# Editing an antibody against a putative 6-pyruvoyl tetrahydrobiopterin synthase

The target was a putative 6-pyruvoyl tetrahydrobiopterin synthase from a viral metagenome, possibly one domain of a larger protein.

Target sequence: MIIGRVFHFDAAHHLPKHPGWCKNLHGHTWKVTVEVSGYINTETRMVMDLKDLKALVKGLLDVYDHQCLNDFMSMPTCEFLTLILHDGLQYLLPSGVKMHSIQVQEGEGGYAREEHC

The site took in helical residues (F72 and much of F80 to L92), loop residues (Y39, M73, S74, L93 and S95 to V97) and the strand residues K98 and E114. The binder was an antibody Fv that initially had no reliable modelled pose.

Starting sequences: VH: DVQLQESGPSLVKPSQTLSLTCSVTGDDSTIPYLSWIRKFPGNRLEYMGYVLDGIGSGYNPSLKSRISITRDTSKNQYYLDLNSVTTEDTATYYCANLSRGYWGQGTLVTVSA VL: DIVLTQSPATLSVTPGNSVSLSCRASQSIEDSLHWYQQKSHESPRLLIKYASTRASGIPSRFRGRGRGTRFRLSINSVETEDFGMYFCQQSYDKRPTFGGGTKLEIK

Backbone model:
Amino acid sequence: MIIGRVFHFDAAHHLPKHPGWCKNLHGHTWKVTVEVSGYINTETRMVMDLKDLKALVKGLLDVYDHQCLNDFMSMPTCEFLTLILHDGLQYLLPSGVKMHSIQVQEGEGGYAREEHC
Amino acid sequence: DVQLQESGPSLVKPSQTLSLTCSVTGDDSTIPYLSWIRKFPGNRLEYMGYVLDGIGSGYNPSLKSRISITRDTSKNQYYLDLNSVTTEDTATYYCANLSRGYWGQGTLVTVSA
Amino acid sequence: DIVLTQSPATLSVTPGNSVSLSCRASQSIEDSLHWYQQKSHESPRLLIKYASTRASGIPSRFRGRGRGTRFRLSINSVETEDFGMYFCQQSYDKRPTFGGGTKLEIK
């Protein structure tokens, strides 16, 4: 069974090695779509409590919210942020729950997505 | 490609602190998270803990009073400190990203008087 | 902790023959089992992730299967480069655990 939530946070970044205007500091509202998988627990009838998933993901995203991403990583691309968030959630999920996918989107524009089969 | 390499002393005396460094090189150091694992004589592997860049760390409860895993962002290096070692801490120590399946070569640390 | 038990401890084989290695979990871990190869003086090498998916660059002679508590790694037509240690790892829990290993050696 797959369950998921959508999250938003605000952060600035720049891409120092980019040949265009993206090398200049600019901000986005980032959209993060998280999907996890597991069995439905027979007592709770849930894969995990969606409030618990919310708390885990927000705990991770709050580190970056209203920050400059370059203070945490040297080249904060959509792809690299996706990898960081994926690996972070992988370590934080409860037993029996695993990452299915994560997608990180810059505002209403481009996105990166990491999936597991 | 990303390369992981452990470094530090090969011999540590009992009651001292074992300190190891994991250096990450290659493709702009795209290892976001790092774990330490050790292999005892007899090939038993033990997960020691992790550090999440910018977020924090978590440790195996069997080690939690003795272990620290940290990162130096300016050097792209990760550190393992294990306090109050005994001869039972003799092992080959690895740094790894288990999500990606990347491991260092390992470094043998002997704890001996 | 989730205990992973590998068998046999040592497996002797003539190159060209096929082998199968076992990993058993003390509780269901669904498909959250991974296989590694480690040769002498080398880093562990990820072979199979999530029970059956080969990692990038792994030859098709390596095949994983299993779900729940019982898992197998098969090596069809063993080559001389395949000799070494094989261990399983679970990612079902936040704290990974590892099997005791199977040594694959030339007969």
């Amino acid at each position: 069974m797959i369950i998921g939530r959508v999250f938003h946070f605000d952060a600035a970044h720049h891409l120092p090695k980019h040949p265009g205007w993206c090398k200049n500091l600019h901000g986005h509202t980032w959209k993060v779509t998280v999907e996890v998988s597991g069995y439905i627990n027979t007592e709770t009838r849930m894969v995990m409590d969606l409030k618990d998933l919310k708390a885990l993901v927000k705990g991770l995203l709050d580190v970056y919210d209203h920050q400059c991403l370059n203070d945490f990583m040297s080249m904060p691309t959509c792809e690299f942020l996706t990898l960081i968030l994926h690996d972070g959630l992988q370590y934080l999920l409860p037993s029996g729950v695993k990452m299915h996918s994560i997608q990180v989107q810059e505002g209403e524009g481009g996105y990166a997505r990491e999936e597991h089969c | 490609d990303v390369q992981l390499q452990e470094s530090g002393p090969s011999l540590v005396k009992p009651s001292q602190t074992l300190s190891l460094t994991c250096s990450v090189t290659g493709d702009d150091s795209t290892i976001p998270y790092l774990s330490w694992i050790r292999k005892f004589p007899g090939n038993r592997l033990e997960y020691m803990g992790y550090v999440l860049d910018g977020i924090g760390s978590g440790y195996n409860p069997s080690l939690k009073s003795r272990i620290s895993i940290t990162r130096d962002t300016s050097k792209n290096q990760y550190y393992l400190d294990l306090n109050s070692v005994t001869t039972e801490d003799t092992a080959t120590y690895y740094c790894a990203n288990l999500s990606r399946g990347y491991w260092g070569q390992g470094t043998l640390v002997t704890v001996s008087a | 902790d989730i205990v992973l038990t590998q068998s046999p401890a040592t497996l002797s084989v003539t190159p060209g023959n096929s082998v199968s290695l076992s990993c058993r979990a003390s509780q269901s871990i669904e498909d959250s089992l991974h296989w590694y190869q480690q040769k002498s003086h080398e880093s562990p090498r990820l072979l199979i992730k999530y029970a059956s998916t080969r990692a990038s660059g792994i030859p098709s002679r390596f095949r994983g299967r299993g779900r729940g508590t019982r898992f197998r790694l098969s090596i069809n037509s063993v080559e001389t480069e395949d000799f070494g240690m094989y261990f399983c790892q679970q990612s079902y829990d936040k704290r990974p655990t590892f099997g005791g290993g199977t040594k694959l050696e030339i007969k």

The prefixes H: and L: mark the heavy and light chains, each numbered sequentially, and unprefixed residues belong to the target. Each trial edited the best design so far, called the template. All structures and effects on binding were computational predictions, not measurements.

## 1. L:S32F

For L:S32F, the model expected binding to rise. With serine at this CDR-L1 position, the antibody had no settled pose, whereas phenylalanine lay against G96, V97 and K98. Glycine leaves the backbone exposed and lysine has a long hydrocarbon stem, so a flat, nonpolar ring plausibly found a good resting place. The variant became the template.

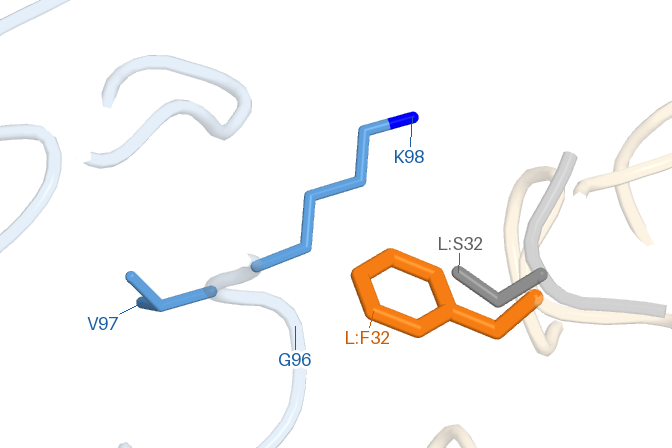
L:S32F beside G96, V97 and K98, with the old side chain gray, the new one orange and target residues blue. Only one of the repeated predictions is pictured each time, with dashes for its possible hydrogen bonds; the text goes by what most predictions agree on, which may be fewer bonds.

## 2. H:D53Y + H:S99L

Once H:D53Y + H:S99L was introduced, the antibody became a tighter predicted binder. In CDR-H2, H:D53 had made no consistent contact, but tyrosine packed against F72 and I84 and hydrogen-bonded to the F72 backbone. In CDR-H3, leucine kept the serine's contact with D87 and also reached Q90.

Elsewhere, H:L52 and L:K94 met Y91, the lysine also bonding to its backbone, while L:D93 lost a hydrogen bond to S95. Fuller coverage of the helical surface may explain the gain, though neither edit could be credited alone. Both were carried forward.

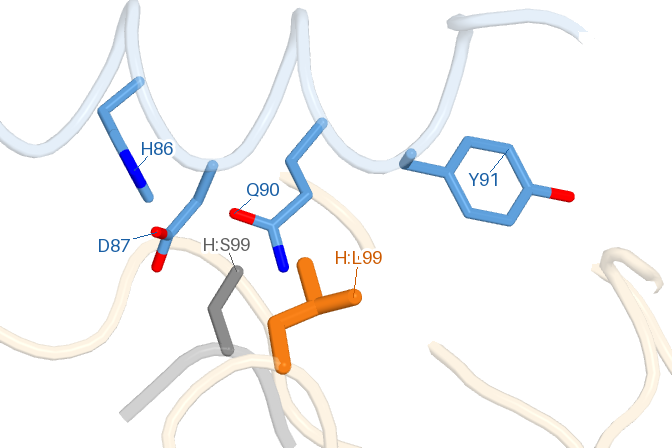
H:S99L with H86, D87, Q90 and Y91.

## 3. H:L52V

Given H:L52V, the variant was expected to fall short of the template in binding. Leucine in CDR-H2 had touched G88 and Y91, but the shorter valine reached only Y91. L:K94 also let go of Y91, and new contacts from H:D28 to F80 and H:L99 to Y91 did not compensate. The position seemed to need enough length to reach G88, and leucine stayed.

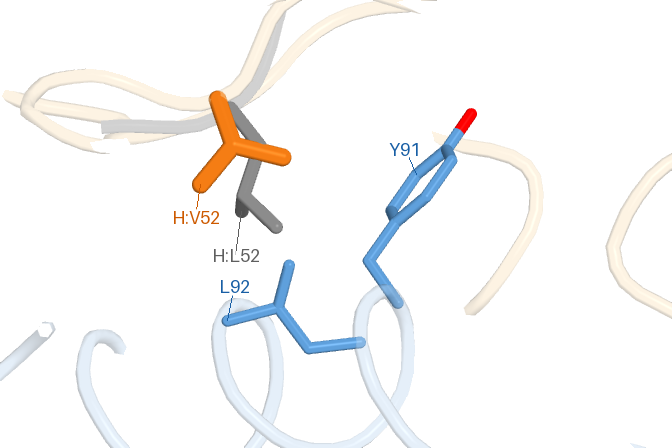
H:L52V near Y91 and L92, with the old binder superposed on the new pose.

## 4. H:Y53F + L:Y50N

For H:Y53F + L:Y50N, the model expected binding to fall. Lacking the hydroxyl, H:F53 still touched F72 but lost the backbone hydrogen bond and the I84 contact. In CDR-L2, the small asparagine gave up the tyrosine's packing against K98.

Around Y91, H:Y50 and L:K94 lost hydrogen bonds and H:L52 shifted to L92, although H:L99 gained contact with Y91 and L:D93 bonded to S95. Either edit could have caused the decline, and neither was kept.

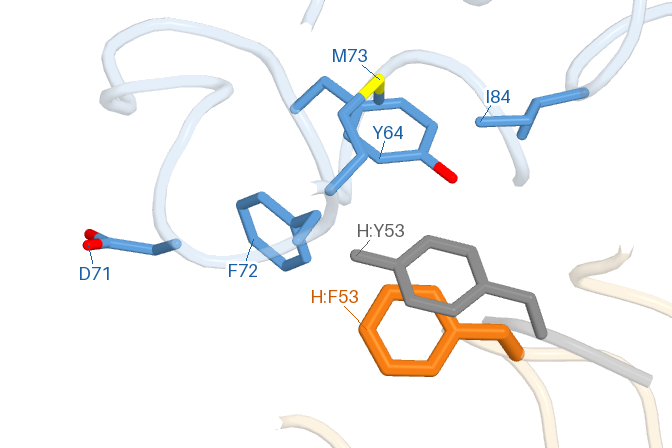
H:Y53F among Y64, D71, F72, M73 and I84.

## 5. L:F32Y

Once L:F32Y was introduced, the antibody became a much weaker predicted binder. Phenylalanine had covered G96, V97 and K98, yet with tyrosine the model could not place the antibody reliably. The only difference was a hydroxyl, which may have been hard to accommodate in this patch. The template was unchanged.

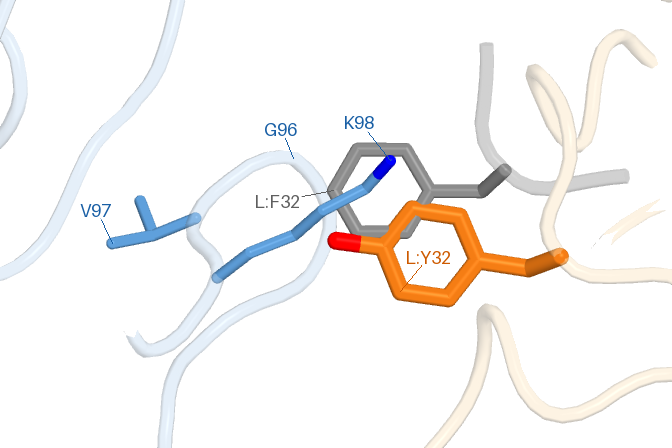
L:F32Y with G96, V97 and K98.

## 6. L:Y92V

Given L:Y92V, the variant was expected to bind far less well than the template. This CDR-L3 tyrosine had rested on S95 and G96, its backbone hydrogen-bonding to S95. Valine left no dependable pose. It retains the same backbone groups, so the missing ring or a shift in loop shape was the likelier cause. Tyrosine was retained.

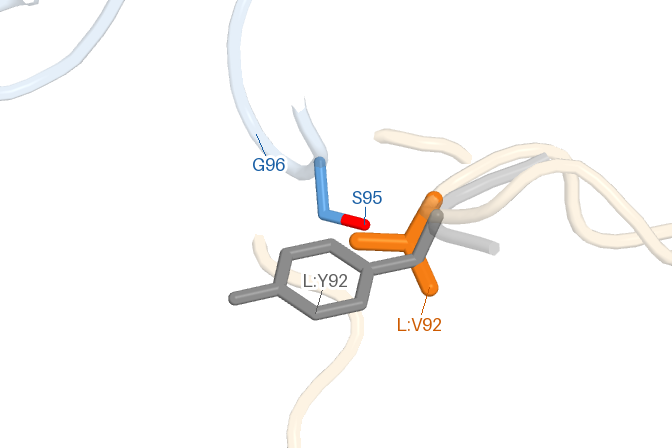
L:Y92V next to S95 and G96.

## 7. L:R95N

For L:R95N, the model expected binding to hold. Neither residue at this CDR-L3 position engaged the target consistently. H:P32 lost contact with D87, and H:Y50 and H:L52 with Y91, but the contacts did not explain why this cost so little. The edit was not adopted.

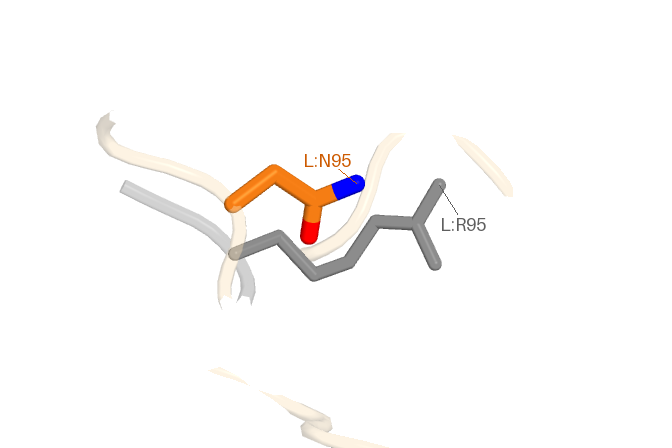
L:R95N, with no target residue close enough to be drawn.

## 8. H:S29V

Once H:S29V was introduced, the antibody was predicted to bind about as tightly as before. Serine in CDR-H1 had touched F80, while valine made no lasting contact, and L:K94 lost its bond to the Y91 backbone. Both interactions therefore looked dispensable. The template stood.

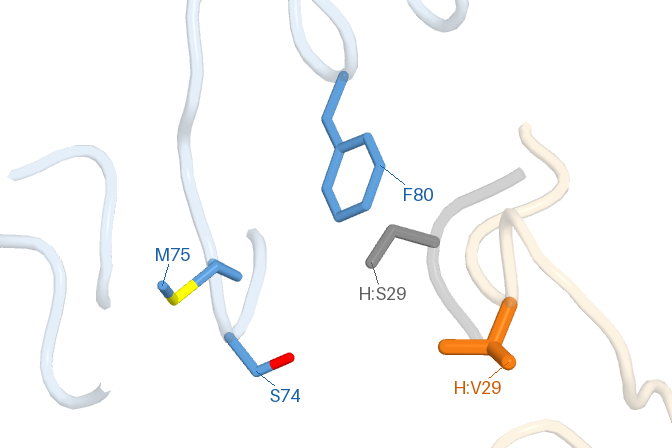
H:S29V near S74, M75 and F80.

## 9. L:Y50R

Given L:Y50R, the variant was expected to fall far below the template in binding. Tyrosine had packed against K98, and arginine left the complex without a trustworthy pose. A positive charge beside the lysine could have been repulsive. However, the neutral asparagine in trial 4 had also lost this contact, so the ring itself probably mattered. The edit was discarded.

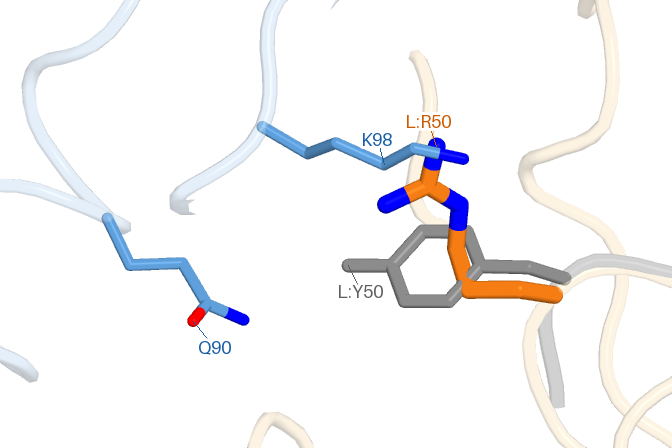
L:Y50R near Q90 and K98, with the variant superposed on the earlier design's pose.

## 10. L:F32V

For L:F32V, the model expected binding to fall. The packing across G96, V97 and K98 gave way to an uncertain pose. Valine is nonpolar but short and branched, which suggested that hydrophobicity was insufficient without the breadth of a ring. Phenylalanine stayed.

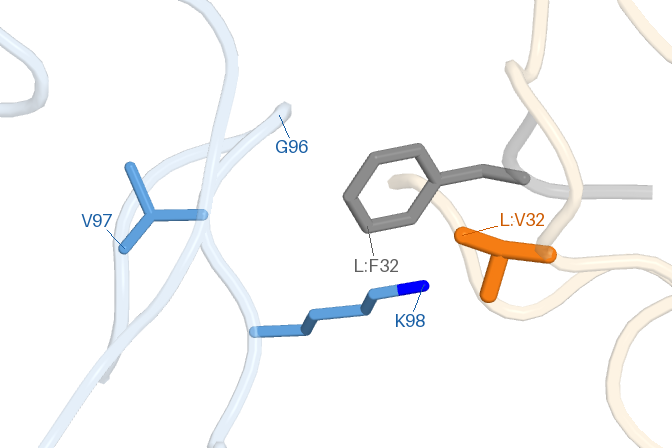
L:F32V with G96, V97 and K98.

## 11. H:S29Y

Once H:S29Y was introduced, the antibody became neither a tighter nor a weaker predicted binder. Tyrosine touched F80 as serine had. H:D28 gained a salt bridge with K17, and L:K94 lost its bond to the Y91 backbone. With serine, valine and tyrosine faring alike, the position appeared tolerant, and the template was left alone.

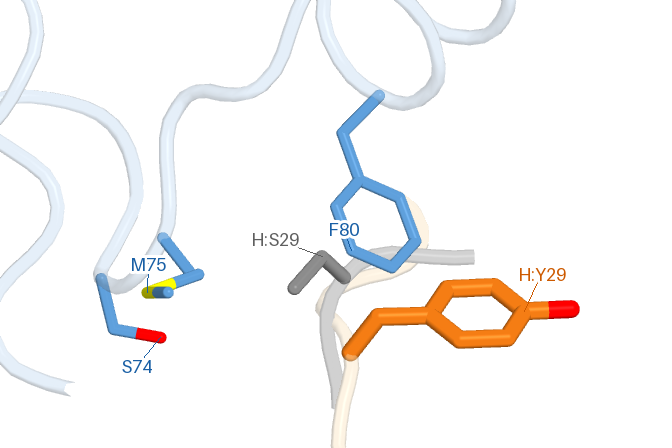
H:S29Y near S74, M75 and F80.

## 12. H:Y33S

Given H:Y33S, the variant was expected to surpass the template in binding. The CDR-H1 tyrosine had packed against Y91, whereas serine sat against D87 and hydrogen-bonded to it, a natural pairing of hydroxyl and carboxylate.

H:S35 now bonded to Y91, H:L52 reached D87 and H:Y53 reached M73. H:Y50 and L:K94 lost their bonds to Y91, and H:R100 its packing against D87. Removing the ring may have made room for Y91 to settle toward H:S35. This variant became the template.

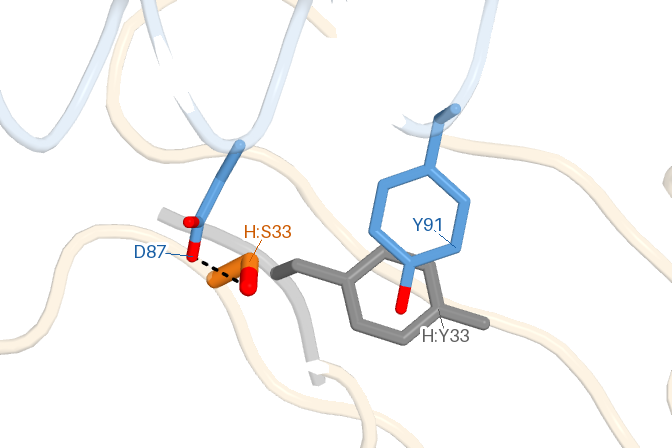
H:Y33S with D87 and Y91.

## 13. H:I55G

For H:I55G, the model expected binding to rise. Isoleucine in CDR-H2 had touched L60, while glycine made no consistent contact. H:L52 also lost D87, and the L:Y92 backbone lost its bond to S95. These losses did not explain the gain, although glycine may have let the loop adopt a more comfortable shape. The edit was carried forward.

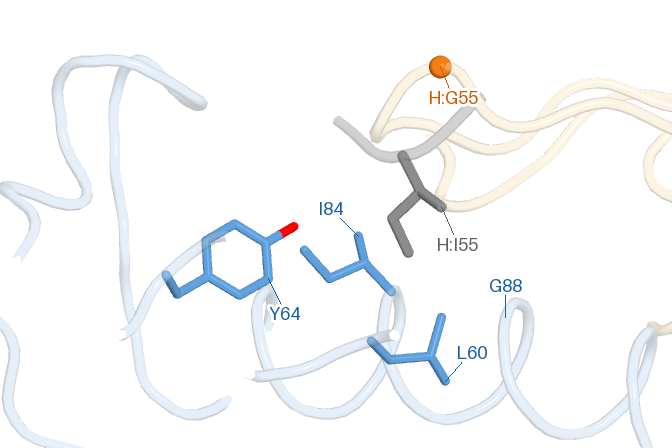
H:I55G near L60, Y64, I84 and G88.

## 14. L:F32Y

Once L:F32Y was introduced into this newer template, the antibody became a weaker predicted binder. The penalty was milder than in trial 5, and a pose survived. Tyrosine touched G96 and K98 but missed V97, and L:Y50 came away from K98. The hydroxyl seemed to disturb the fit of both rings, so phenylalanine remained.

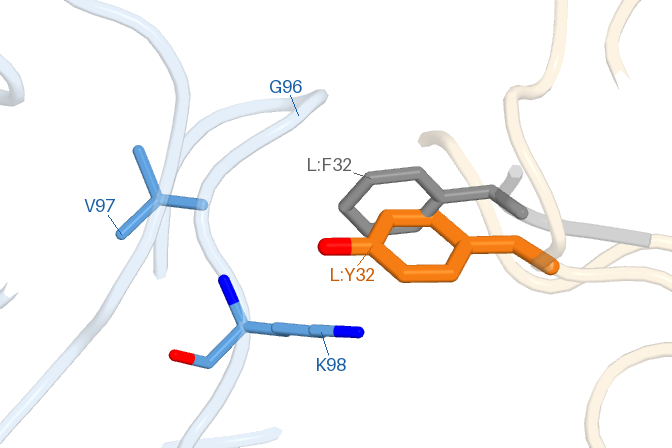
L:F32Y with G96, V97 and K98.

## 15. H:S35T

Given H:S35T, the variant was expected to equal the template in binding. Both residues at this CDR-H1 position hydrogen-bonded to Y91. Threonine preserved the hydroxyl, and its extra methyl group apparently made little difference. Serine was kept.

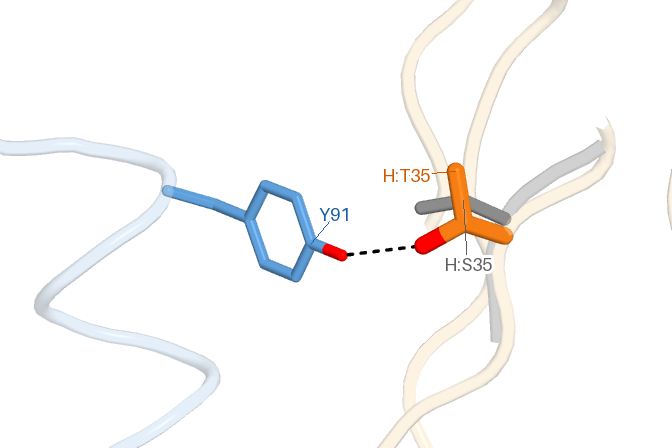
H:S35T beside Y91.

## 16. H:L52Y

For H:L52Y, the model expected binding to hold. Tyrosine kept the leucine's contacts with G88 and Y91 and extended to L60 and I84. H:S33 also packed against and bonded to Y91, and the L:Y92 backbone regained its bond to S95. Taken with the valine result, this suggested that reaching G88 and Y91 was enough and further bulk added little. Leucine stayed.

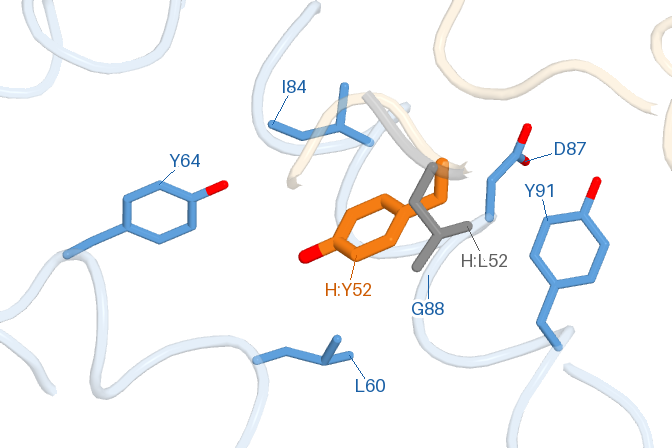
H:L52Y among L60, Y64, I84, D87, G88 and Y91.

## 17. H:R100H

Once H:R100H was introduced, the antibody became a weaker predicted binder. The CDR-H3 arginine had formed salt bridges with D87 and E114 and a hydrogen bond to H86. Histidine managed only a hydrogen bond to D87. Being shorter and mostly uncharged, it was probably unable to span the acidic pair. Arginine was retained.

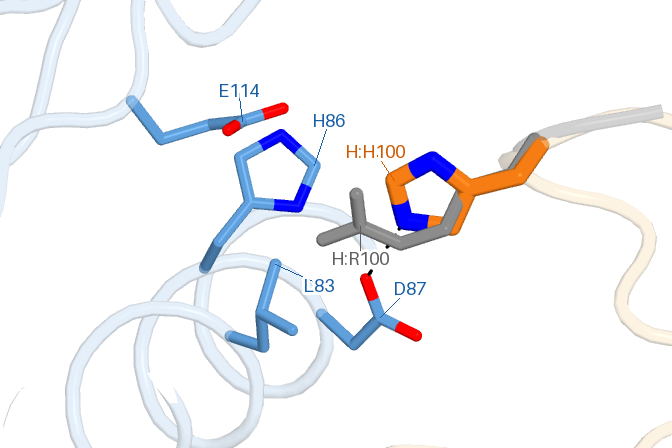
H:R100H with L83, H86, D87 and E114.

## 18. H:T30S + L:E30N + L:S91D + L:R95N

Given H:T30S + L:E30N + L:S91D + L:R95N, the variant was expected to outdo the template in binding. H:S30 in CDR-H1 still touched F80, and L:N30 in CDR-L1 still touched Y39. The CDR-L3 positions L:91 and L:95 had no persistent target contact before or after.

The contacts thus offered no explanation. L:R95N alone had been neutral in an earlier template, and no single edit could be credited here. All were carried forward.

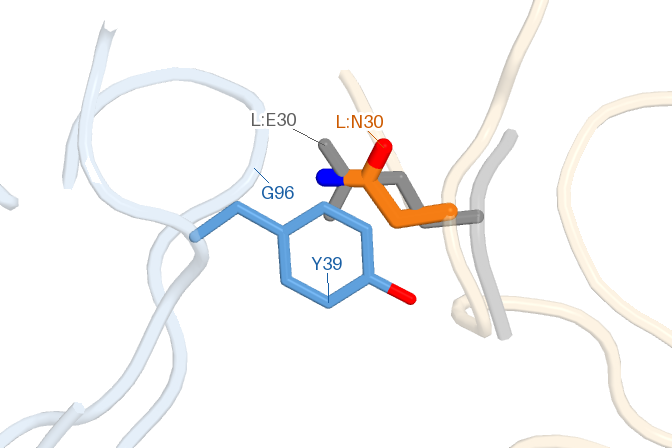
L:E30N near Y39 and G96.

## The resulting design

Trial 18 gave the best design overall, with a confidently modelled interface and far better predicted binding than the start. It carried H:T30S + H:Y33S + H:D53Y + H:I55G + H:S99L and L:E30N + L:S32F + L:S91D + L:R95N.

Final sequences: VH: DVQLQESGPSLVKPSQTLSLTCSVTGDDSSIPSLSWIRKFPGNRLEYMGYVLYGGGSGYNPSLKSRISITRDTSKNQYYLDLNSVTTEDTATYYCANLLRGYWGQGTLVTVSA VL: DIVLTQSPATLSVTPGNSVSLSCRASQSINDFLHWYQQKSHESPRLLIKYASTRASGIPSRFRGRGRGTRFRLSINSVETEDFGMYFCQQDYDKNPTFGGGTKLEIK

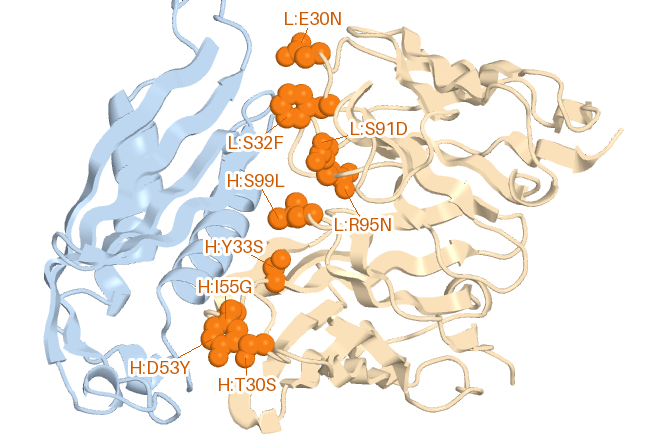
The whole final complex, with the target pale blue, the binder pale orange and side chains that differ from the start as orange spheres.

## What this target wants from a binder

Along S95 to K98, the predictions favored aromatic rings on the light chain: phenylalanine at L:32 and tyrosines at L:50 and L:92. L:D31 added a salt bridge to K98 in the final model, though it was never varied.

Around D87, they favored polar partners: a small serine at H:33 and a long, positive arginine at H:100 that also reached E114. Y91 suited a hydroxyl at H:35, from serine or threonine, and leucine or tyrosine at H:52 spanning to G88. H:Y53 covered M73, F80 and I84, and H:L99 lay along D87, Q90 and Y91, but their benefit was seen only as a pair. Glycine was preferred over isoleucine at H:55, while H:29 was tolerant.

The predictions argued against serine, valine or tyrosine at L:32, arginine at L:50, valine at L:92 or H:52, and histidine at H:100. Extra contacts were not enough in themselves to raise predicted binding, which appeared to depend on matching size, shape and charge to each patch.